Designing a minibinder against a bacterial carbonic anhydrase

The target is a bacterial carbonic anhydrase, an enzyme that interconverts carbon dioxide and bicarbonate. The site is one face of a helix, together with nearby loop and strand residues.

Target sequence: MSHICDAIVVCCIDFRFQKFIRDWTDKNLAGKTFDLVGYAGSTKDLDTILKQIDISVRLHRITRVVLIHHEECGAYGSESTPDRHRNDLFKAKSSILSLNPHLTVDLYYLTLSGEFISVSNP

Starting binder, 70 residues: NLVPLTGFEKFSKETREKFIKFARKKAKGAEPAFIFPDDDNIVFLLYKNDKGKEVAYKWTLEEALKKINQ

The predicted pose of the binder on its target:
Amino acid sequence: MSHICDAIVVCCIDFRFQKFIRDWTDKNLAGKTFDLVGYAGSTKDLDTILKQIDISVRLHRITRVVLIHHEECGAYGSESTPDRHRNDLFKAKSSILSLNPHLTVDLYYLTLSGEFISVSNP
Amino acid sequence: NLVPLTGFEKFSKETREKFIKFARKKAKGAEPAFIFPDDDNIVFLLYKNDKGKEVAYKWTLEEALKKINQ
Repeated sequence: MSHICDAIVVCCIDFRFQKFIRDWTDKNLAGKTFDLVGYAGSTKDLDTILKQIDISVRLHRITRVVLIHHEECGAYGSESTPDRHRNDLFKAKSSILSLNPHLTVDLYYLTLSGEFISVSNP
Repeated sequence: NLVPLTGFEKFSKETREKFIKFARKKAKGAEPAFIFPDDDNIVFLLYKNDKGKEVAYKWTLEEALKKINQ
């Protein structure tokens, strides 16, 4: 009966956003536990991120994945556009769901002002 | 509202119409999306099923082309 971890949150290492992310998890995951992955570019290195999510699925029995990309991500350089982040987030979501159909996957684009913009289908 | 998120433009109009027809058949009552990553020769179909859960299928491009032409 191991239900100690409800979710995994995946974000970039960028220091400018960590307080925004902490405030978001305090509010939106209040009373819940979650794994946290900070990796440069977030889901940009999708193979690496998928391995971390698999660990949380197998060992912590998570049911929810939260993927966060942020505005002006250094790992993307000049390709850090809202459209590029949106496309990468949907690629990641589709990969995760194809491997783990029981999960829910929430996608956010985090702006420099701290706004979490929900990324949904068109 | 079945417009793909990316990569769909590389196909002919006829092939795009076949993908849309296939997606509507498979995702009854939902708005599916195809995702064609530029670098991978992989096709994802993402849609909400009739229970409101998001599901994704992953195929090679070759498999996807076979499916839409059956």

All structures and binding outcomes here are computed predictions, with nothing measured experimentally. Each design makes two replacements in the parent sequence, meaning the best binder so far.

1. Problem: In the binder's third strand, Val55 grazes target Leu97, while Ala56 rests against target Ser94, Leu97 and Ser98. Are V55M and A56H likely to strengthen binding? Solution: No, they are predicted to weaken it. No reliable binding position emerges, perhaps because histidine is too large for alanine's place against the helix.

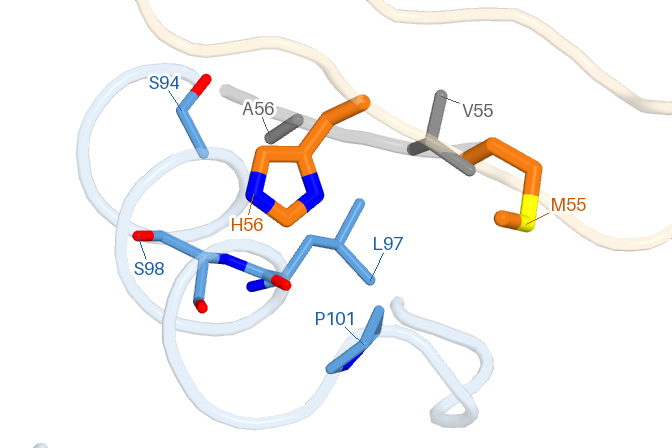
V55M and A56H are shown with old side chains gray, new ones orange, and target Ser94, Leu97, Ser98 and Pro101 blue. These views use one predicted model apiece and draw its polar contacts as dashes; the text follows the consensus of the predictions, so the two can differ.

2. Problem: Binder Phe44, in the second strand, lies against target Ser94 and Ser95, and binder Glu54, in the third, forms a salt bridge with target Lys93. Are F44N and E54Q harmful or helpful? Solution: Harmful, by prediction. The complex becomes uncertain, plausibly because both an aromatic surface and a negative charge disappear.

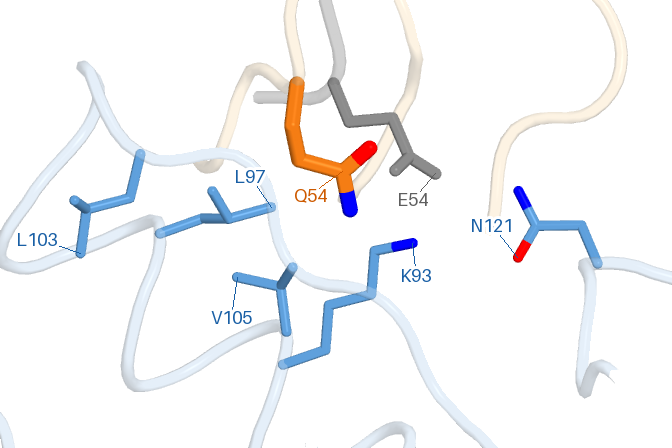
E54Q is laid onto the parent's pose near target Lys93 and Leu97.

3. Problem: Binder Glu54 pairs with target Lys93, and Lys58, on the same binder strand, brushes target Ser98. Would you expect E54Q and K58H to help this binder engage the target? Solution: No, they are expected to hinder engagement. The binder cannot be placed reliably. Glutamine keeps glutamate's size without its charge, a possible cause, though K58H may contribute.

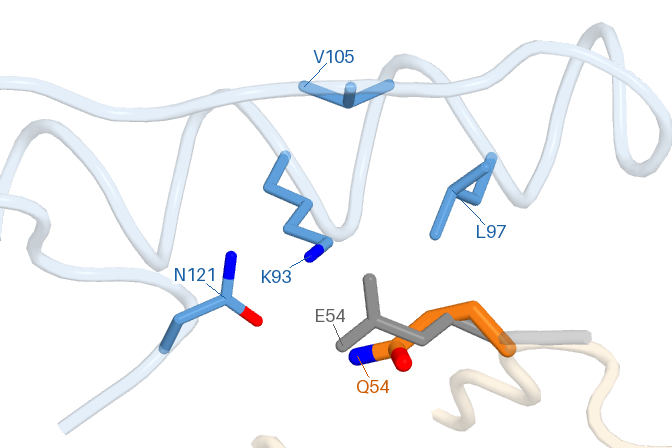
E54Q appears with target Lys93, Leu97 and Val105.

4. Problem: Binder Ile35, in the first strand, touches target Phe90, while binder Phe44 covers target Ser94 and Ser95. Would I35T with F44E make a stronger or a weaker candidate? Solution: Weaker, the prediction suggests. No dependable arrangement is found. Both replacements put polar groups where hydrophobic side chains meet the helix, probably making burial costlier.

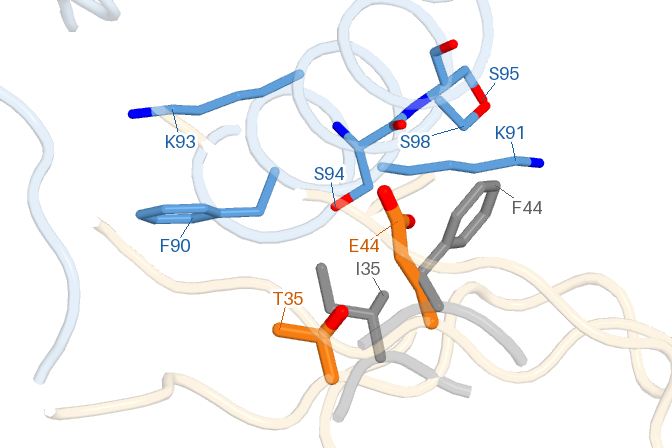
I35T and F44E are overlaid on the parent's pose by target Phe90, Ser94 and Ser95.

5. Problem: Binder Leu46, in the second strand, contacts target Phe90, and binder Ala56 meets target Ser94, Leu97 and Ser98. Are L46H and A56G likely to strengthen binding? Solution: No, modelled binding weakens. The docking is unresolved. Histidine is more polar than leucine, while glycine removes a methyl group and can loosen a strand, so either could be responsible.

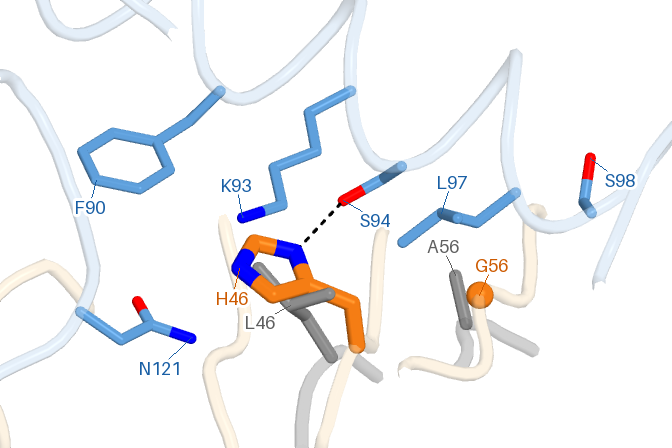
L46H and A56G are seen with target Phe90, Ser94 and Leu97.

6. Problem: Binder Glu31, in a loop, just reaches target Pro122, and binder Glu54 bridges to target Lys93. Are E31R and E54N harmful or helpful? Solution: Harmful, as computed. No trustworthy interface appears. Short, neutral asparagine cannot keep the salt bridge, which may matter, although the charge reversal at binder position 31 could too.

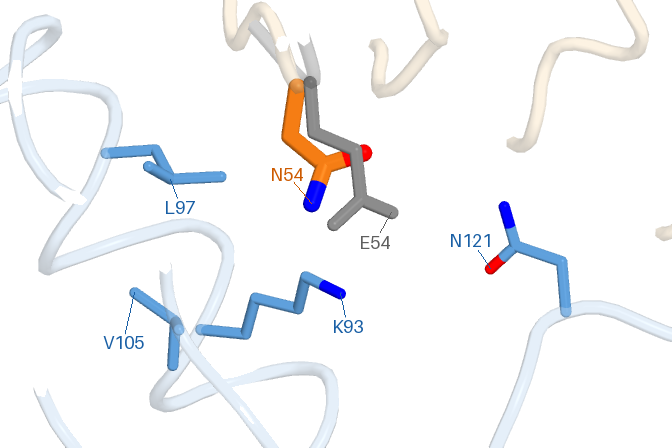
E54N is set on the parent's pose near target Lys93 and Val105.

7. Problem: Binder Pro37, in the first strand, leans on target Lys91, while binder Glu54 pairs with target Lys93. Would you expect P37D and E54I to help engagement? Solution: No, they are predicted to hinder it. The binder's placement is doubtful. An acid near one target lysine apparently fails to compensate for removing the other's partner.

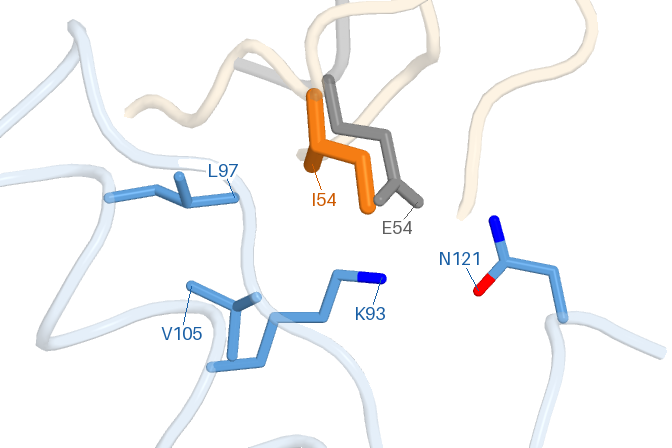
E54I is superimposed on the parent's pose beside target Lys93 and Leu97.

8. Problem: Binder Thr6, in a loop, touches target Asn87, while binder Tyr57, in the third strand, has no consistent target contact. Would T6I with Y57E make a stronger or a weaker candidate? Solution: Much stronger, by prediction, and this becomes the parent sequence. Binder Ile6 meets both Asn87 and Phe90 of the target, while binder Glu57 finds no steady partner. Elsewhere, binder Ile35 gains contact with target Lys91, binder Lys53 hydrogen-bonds to the backbone of target Pro101, and binder Leu5 leaves target Phe90. Isoleucine's hydrophobic fit against the aromatic ring may explain the gain, but neither replacement is tested alone.

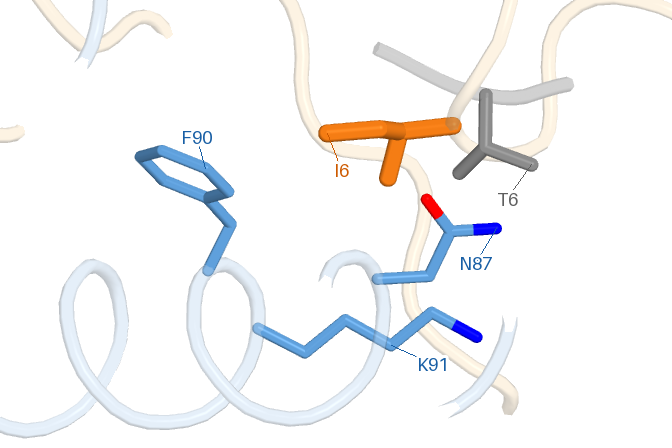
T6I is shown with target Asn87, Phe90 and Lys91.

9. Problem: Binder Phe44 now spans target Ser94, Ser95 and Ser98, and binder Lys58 skims that last serine. Are F44Y and K58Y likely to strengthen binding? Solution: No, predicted binding falls sharply. No clear complex results. Tyrosine's hydroxyl may fit poorly in phenylalanine's place, or the second new ring may crowd the helix.

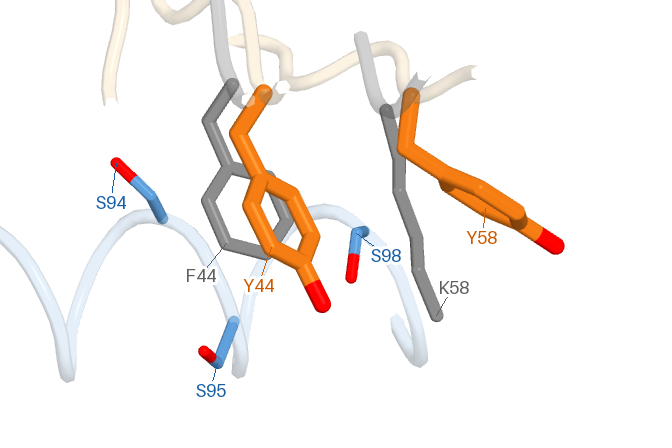
F44Y and K58Y appear beside target Ser94, Ser95 and Ser98.

10. Problem: Binder Ala33, in the first strand, lacks a lasting target contact, while binder Glu54 pairs with target Lys93. Are A33Q and E54Q harmful or helpful? Solution: Very harmful, as modelled. The binding position is again uncertain. E54Q has now fared poorly with three different companions, which suggests that the charge matters.

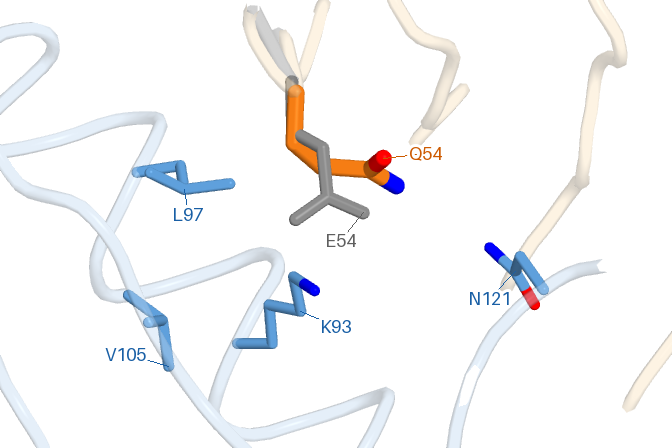
E54Q is placed on the parent's pose with target Lys93 and Asn121.

11. Problem: Binder Ile6 sits against target Asn87 and Phe90, and binder Phe36, in the first strand, grazes target Lys91. Would you expect I6W and F36Y to help engagement? Solution: No, computed engagement declines. Binder Trp6 touches target Arg86, Asn87 and Pro122 but no longer Phe90. Binder Tyr36 holds no regular contact, and a salt bridge from binder Asp38 to target Lys91 disappears. Tryptophan may be too bulky for isoleucine's niche.

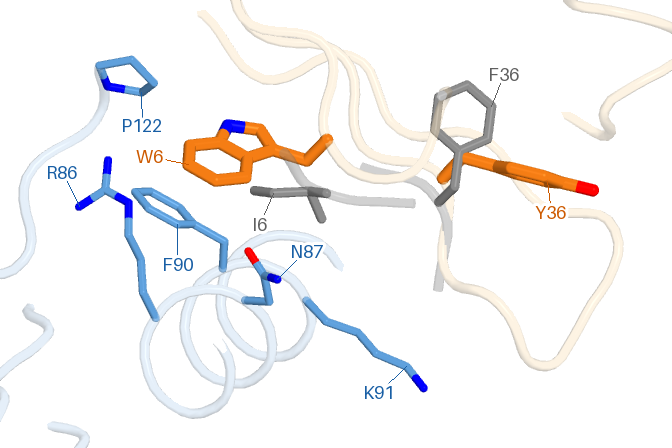
I6W and F36Y are drawn with target Arg86, Asn87, Phe90, Lys91 and Pro122.

12. Problem: Binder Leu5, in a loop, now has no steady target partner, while binder Ala56 nestles among target Ser94, Leu97 and Ser98. Would L5Q with A56N make a stronger or a weaker candidate? Solution: Far weaker, the prediction indicates. No convincing interface forms, possibly because asparagine pushes a polar amide into a space suited to a methyl group.

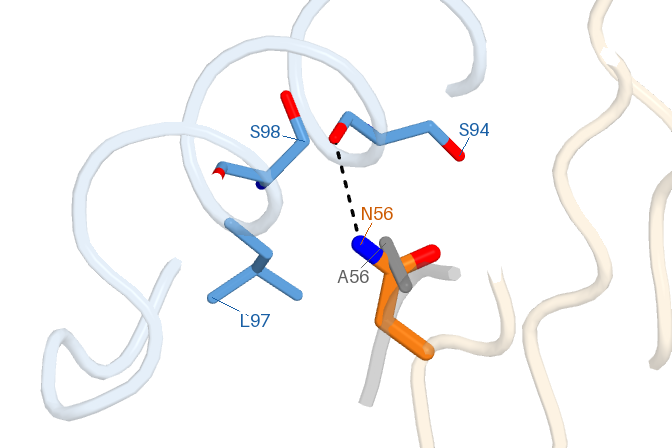
A56N is seen beside target Ser94, Leu97 and Ser98.

13. Problem: Binder Leu2, in a loop, makes no persistent target contact, and binder Ala56 faces target Ser94, Leu97 and Ser98. Are L2V and A56M likely to strengthen binding? Solution: No, they are expected to weaken it greatly. The binder finds no definite position. Methionine is nonpolar like alanine, so its length is the likelier difficulty.

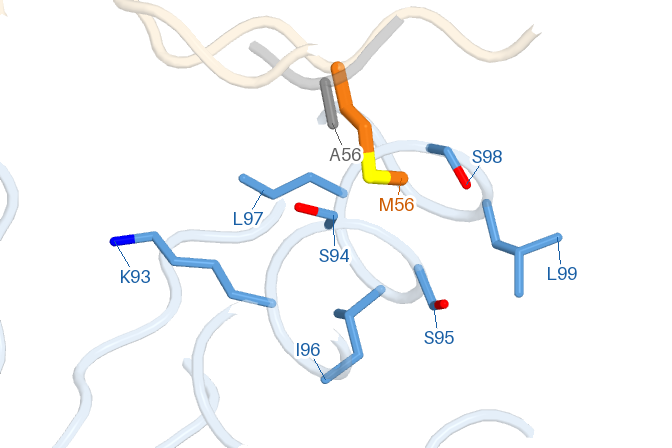
A56M is laid onto the parent's pose along target Lys93 through Leu99.

14. Problem: Binder Ile6 contacts target Asn87 and Phe90, and binder Ala56 contacts target Ser94, Leu97 and Ser98. Are I6W and A56H harmful or helpful? Solution: Very harmful, by prediction. The complex is too uncertain to interpret. Both replacements add bulky rings and both occur in earlier setbacks, so crowding at either position is plausible.

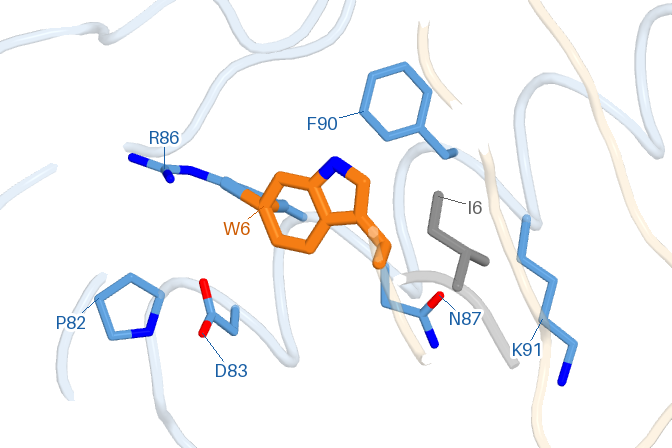
I6W appears with target Arg86, Asn87 and Phe90.

15. Problem: Binder Ile35 touches target Phe90, Lys91 and Ser94, while binder Ala56 adjoins target Ser94, Leu97 and Ser98. Would you expect I35L and A56M to help engagement? Solution: No, modelled engagement suffers badly. No secure placement emerges. Methionine's bulk is again suspect, although leucine's different branching could also disturb the packing.

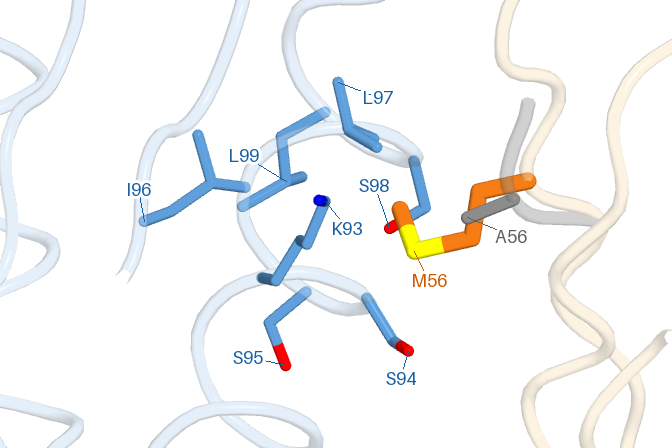
A56M is overlaid on the parent's pose near target Ser94, Leu97 and Ser98.

16. Problem: Binder Leu46 rests on target Phe90, and binder Glu54 bridges to target Lys93. Would L46T with E54R make a stronger or a weaker candidate? Solution: Much weaker, as computed. The docking is unreliable. Threonine offers less hydrophobic surface, and arginine probably repels the lysine that glutamate attracts.

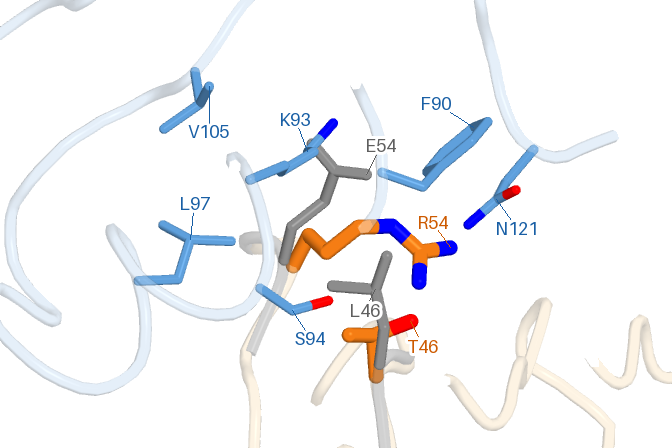
L46T and E54R are set on the parent's pose by target Phe90 and Lys93.

17. Problem: Binder Leu2 has no regular target contact, and binder Pro37 lies against target Lys91. Are L2Y and P37S likely to strengthen binding? Solution: Yes, predicted binding improves greatly, and this becomes the parent sequence. Binder Tyr2 gains no steady partner, and binder Ser37 still touches target Lys91, which loses its salt bridge to binder Asp38. These contacts do not explain the gain. Serine may suit a strand better than proline, but the replacements' effects cannot be separated.

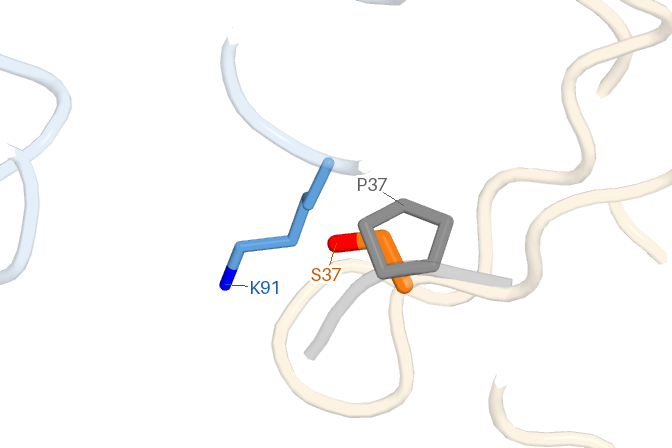
P37S is shown beside target Lys91.

18. Problem: Binder Gly7, in a loop, brushes target Asn87, while binder Ala56 now meets target Ser94 and Leu97. Are G7L and A56T harmful or helpful? Solution: Very harmful, the prediction suggests. The interface cannot be defined. Even threonine may overfill alanine's space, and leucine may restrict a loop shape that glycine allows.

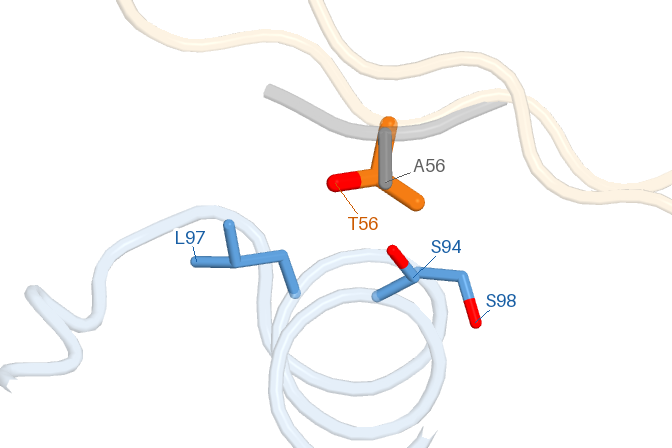
A56T is superimposed on the parent's pose with target Ser94, Leu97 and Ser98.

19. Problem: Binder Glu9, in a loop, lightly touches target Asn87, and binder Leu46 presses against target Phe90. Would you expect E9D and L46F to help engagement? Solution: No, they are predicted to hinder it severely. No dependable complex appears. Phenylalanine is hydrophobic, but its rigid ring may not fit where leucine does, and the shortened acid could also contribute.

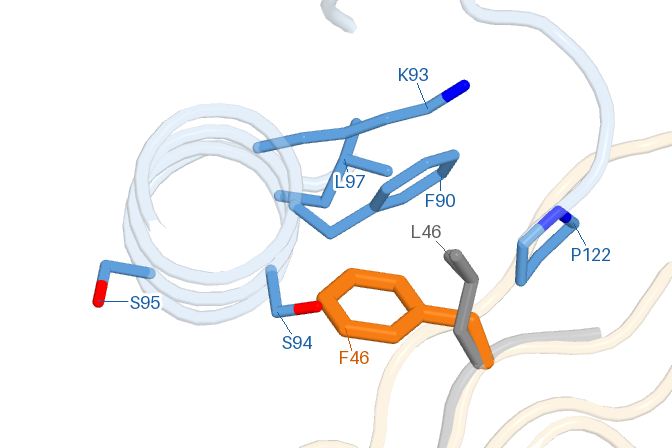
L46F is placed on the parent's pose near target Phe90, Lys93 and Ser94.

The best design overall is design 17, which carries L2Y, T6I, P37S and Y57E. It is predicted to be a far better candidate than the start, and its interface is modelled with confidence.

Final sequence: NYVPLIGFEKFSKETREKFIKFARKKAKGAEPAFIFSDDDNIVFLLYKNDKGKEVAEKWTLEEALKKINQ

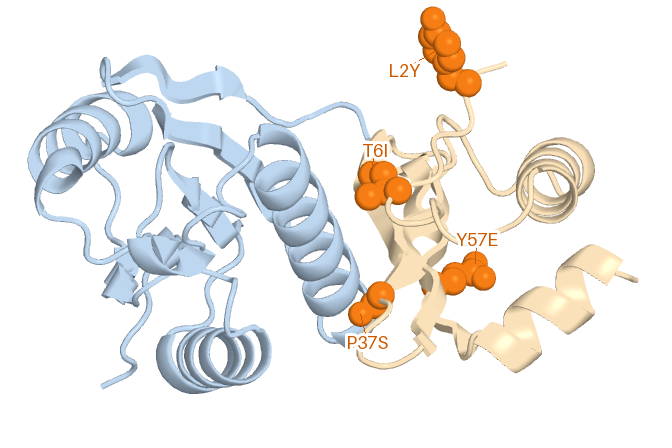
The whole final complex shows the target in pale blue and the binder in pale orange, with side chains that differ from the start as orange spheres.

The predictions favor a binder that lays a sheet against the target helix, with aliphatic side chains, binder Ile6, Ile35 and Leu46, gathered around target Phe90. Further along, they favor binder Phe44 over target Ser94, Ser95 and Ser98, and the small binder Ala56 against target Ser94 and Leu97. Polar contacts complete the interface: binder Glu54 pairs with target Lys93, binder Ser37 and Asp39 meet target Lys91, and binder Lys53 hydrogen-bonds to the backbone of target Pro101 and Leu103.

Because replacements always come in pairs, each preference is an inference. On the binder, the predictions argue against enlarging or removing the methyl group at 56, giving up the negative charge at 54, adding polar groups at 35, 44 or 46, and placing bulky rings at 6 or 46.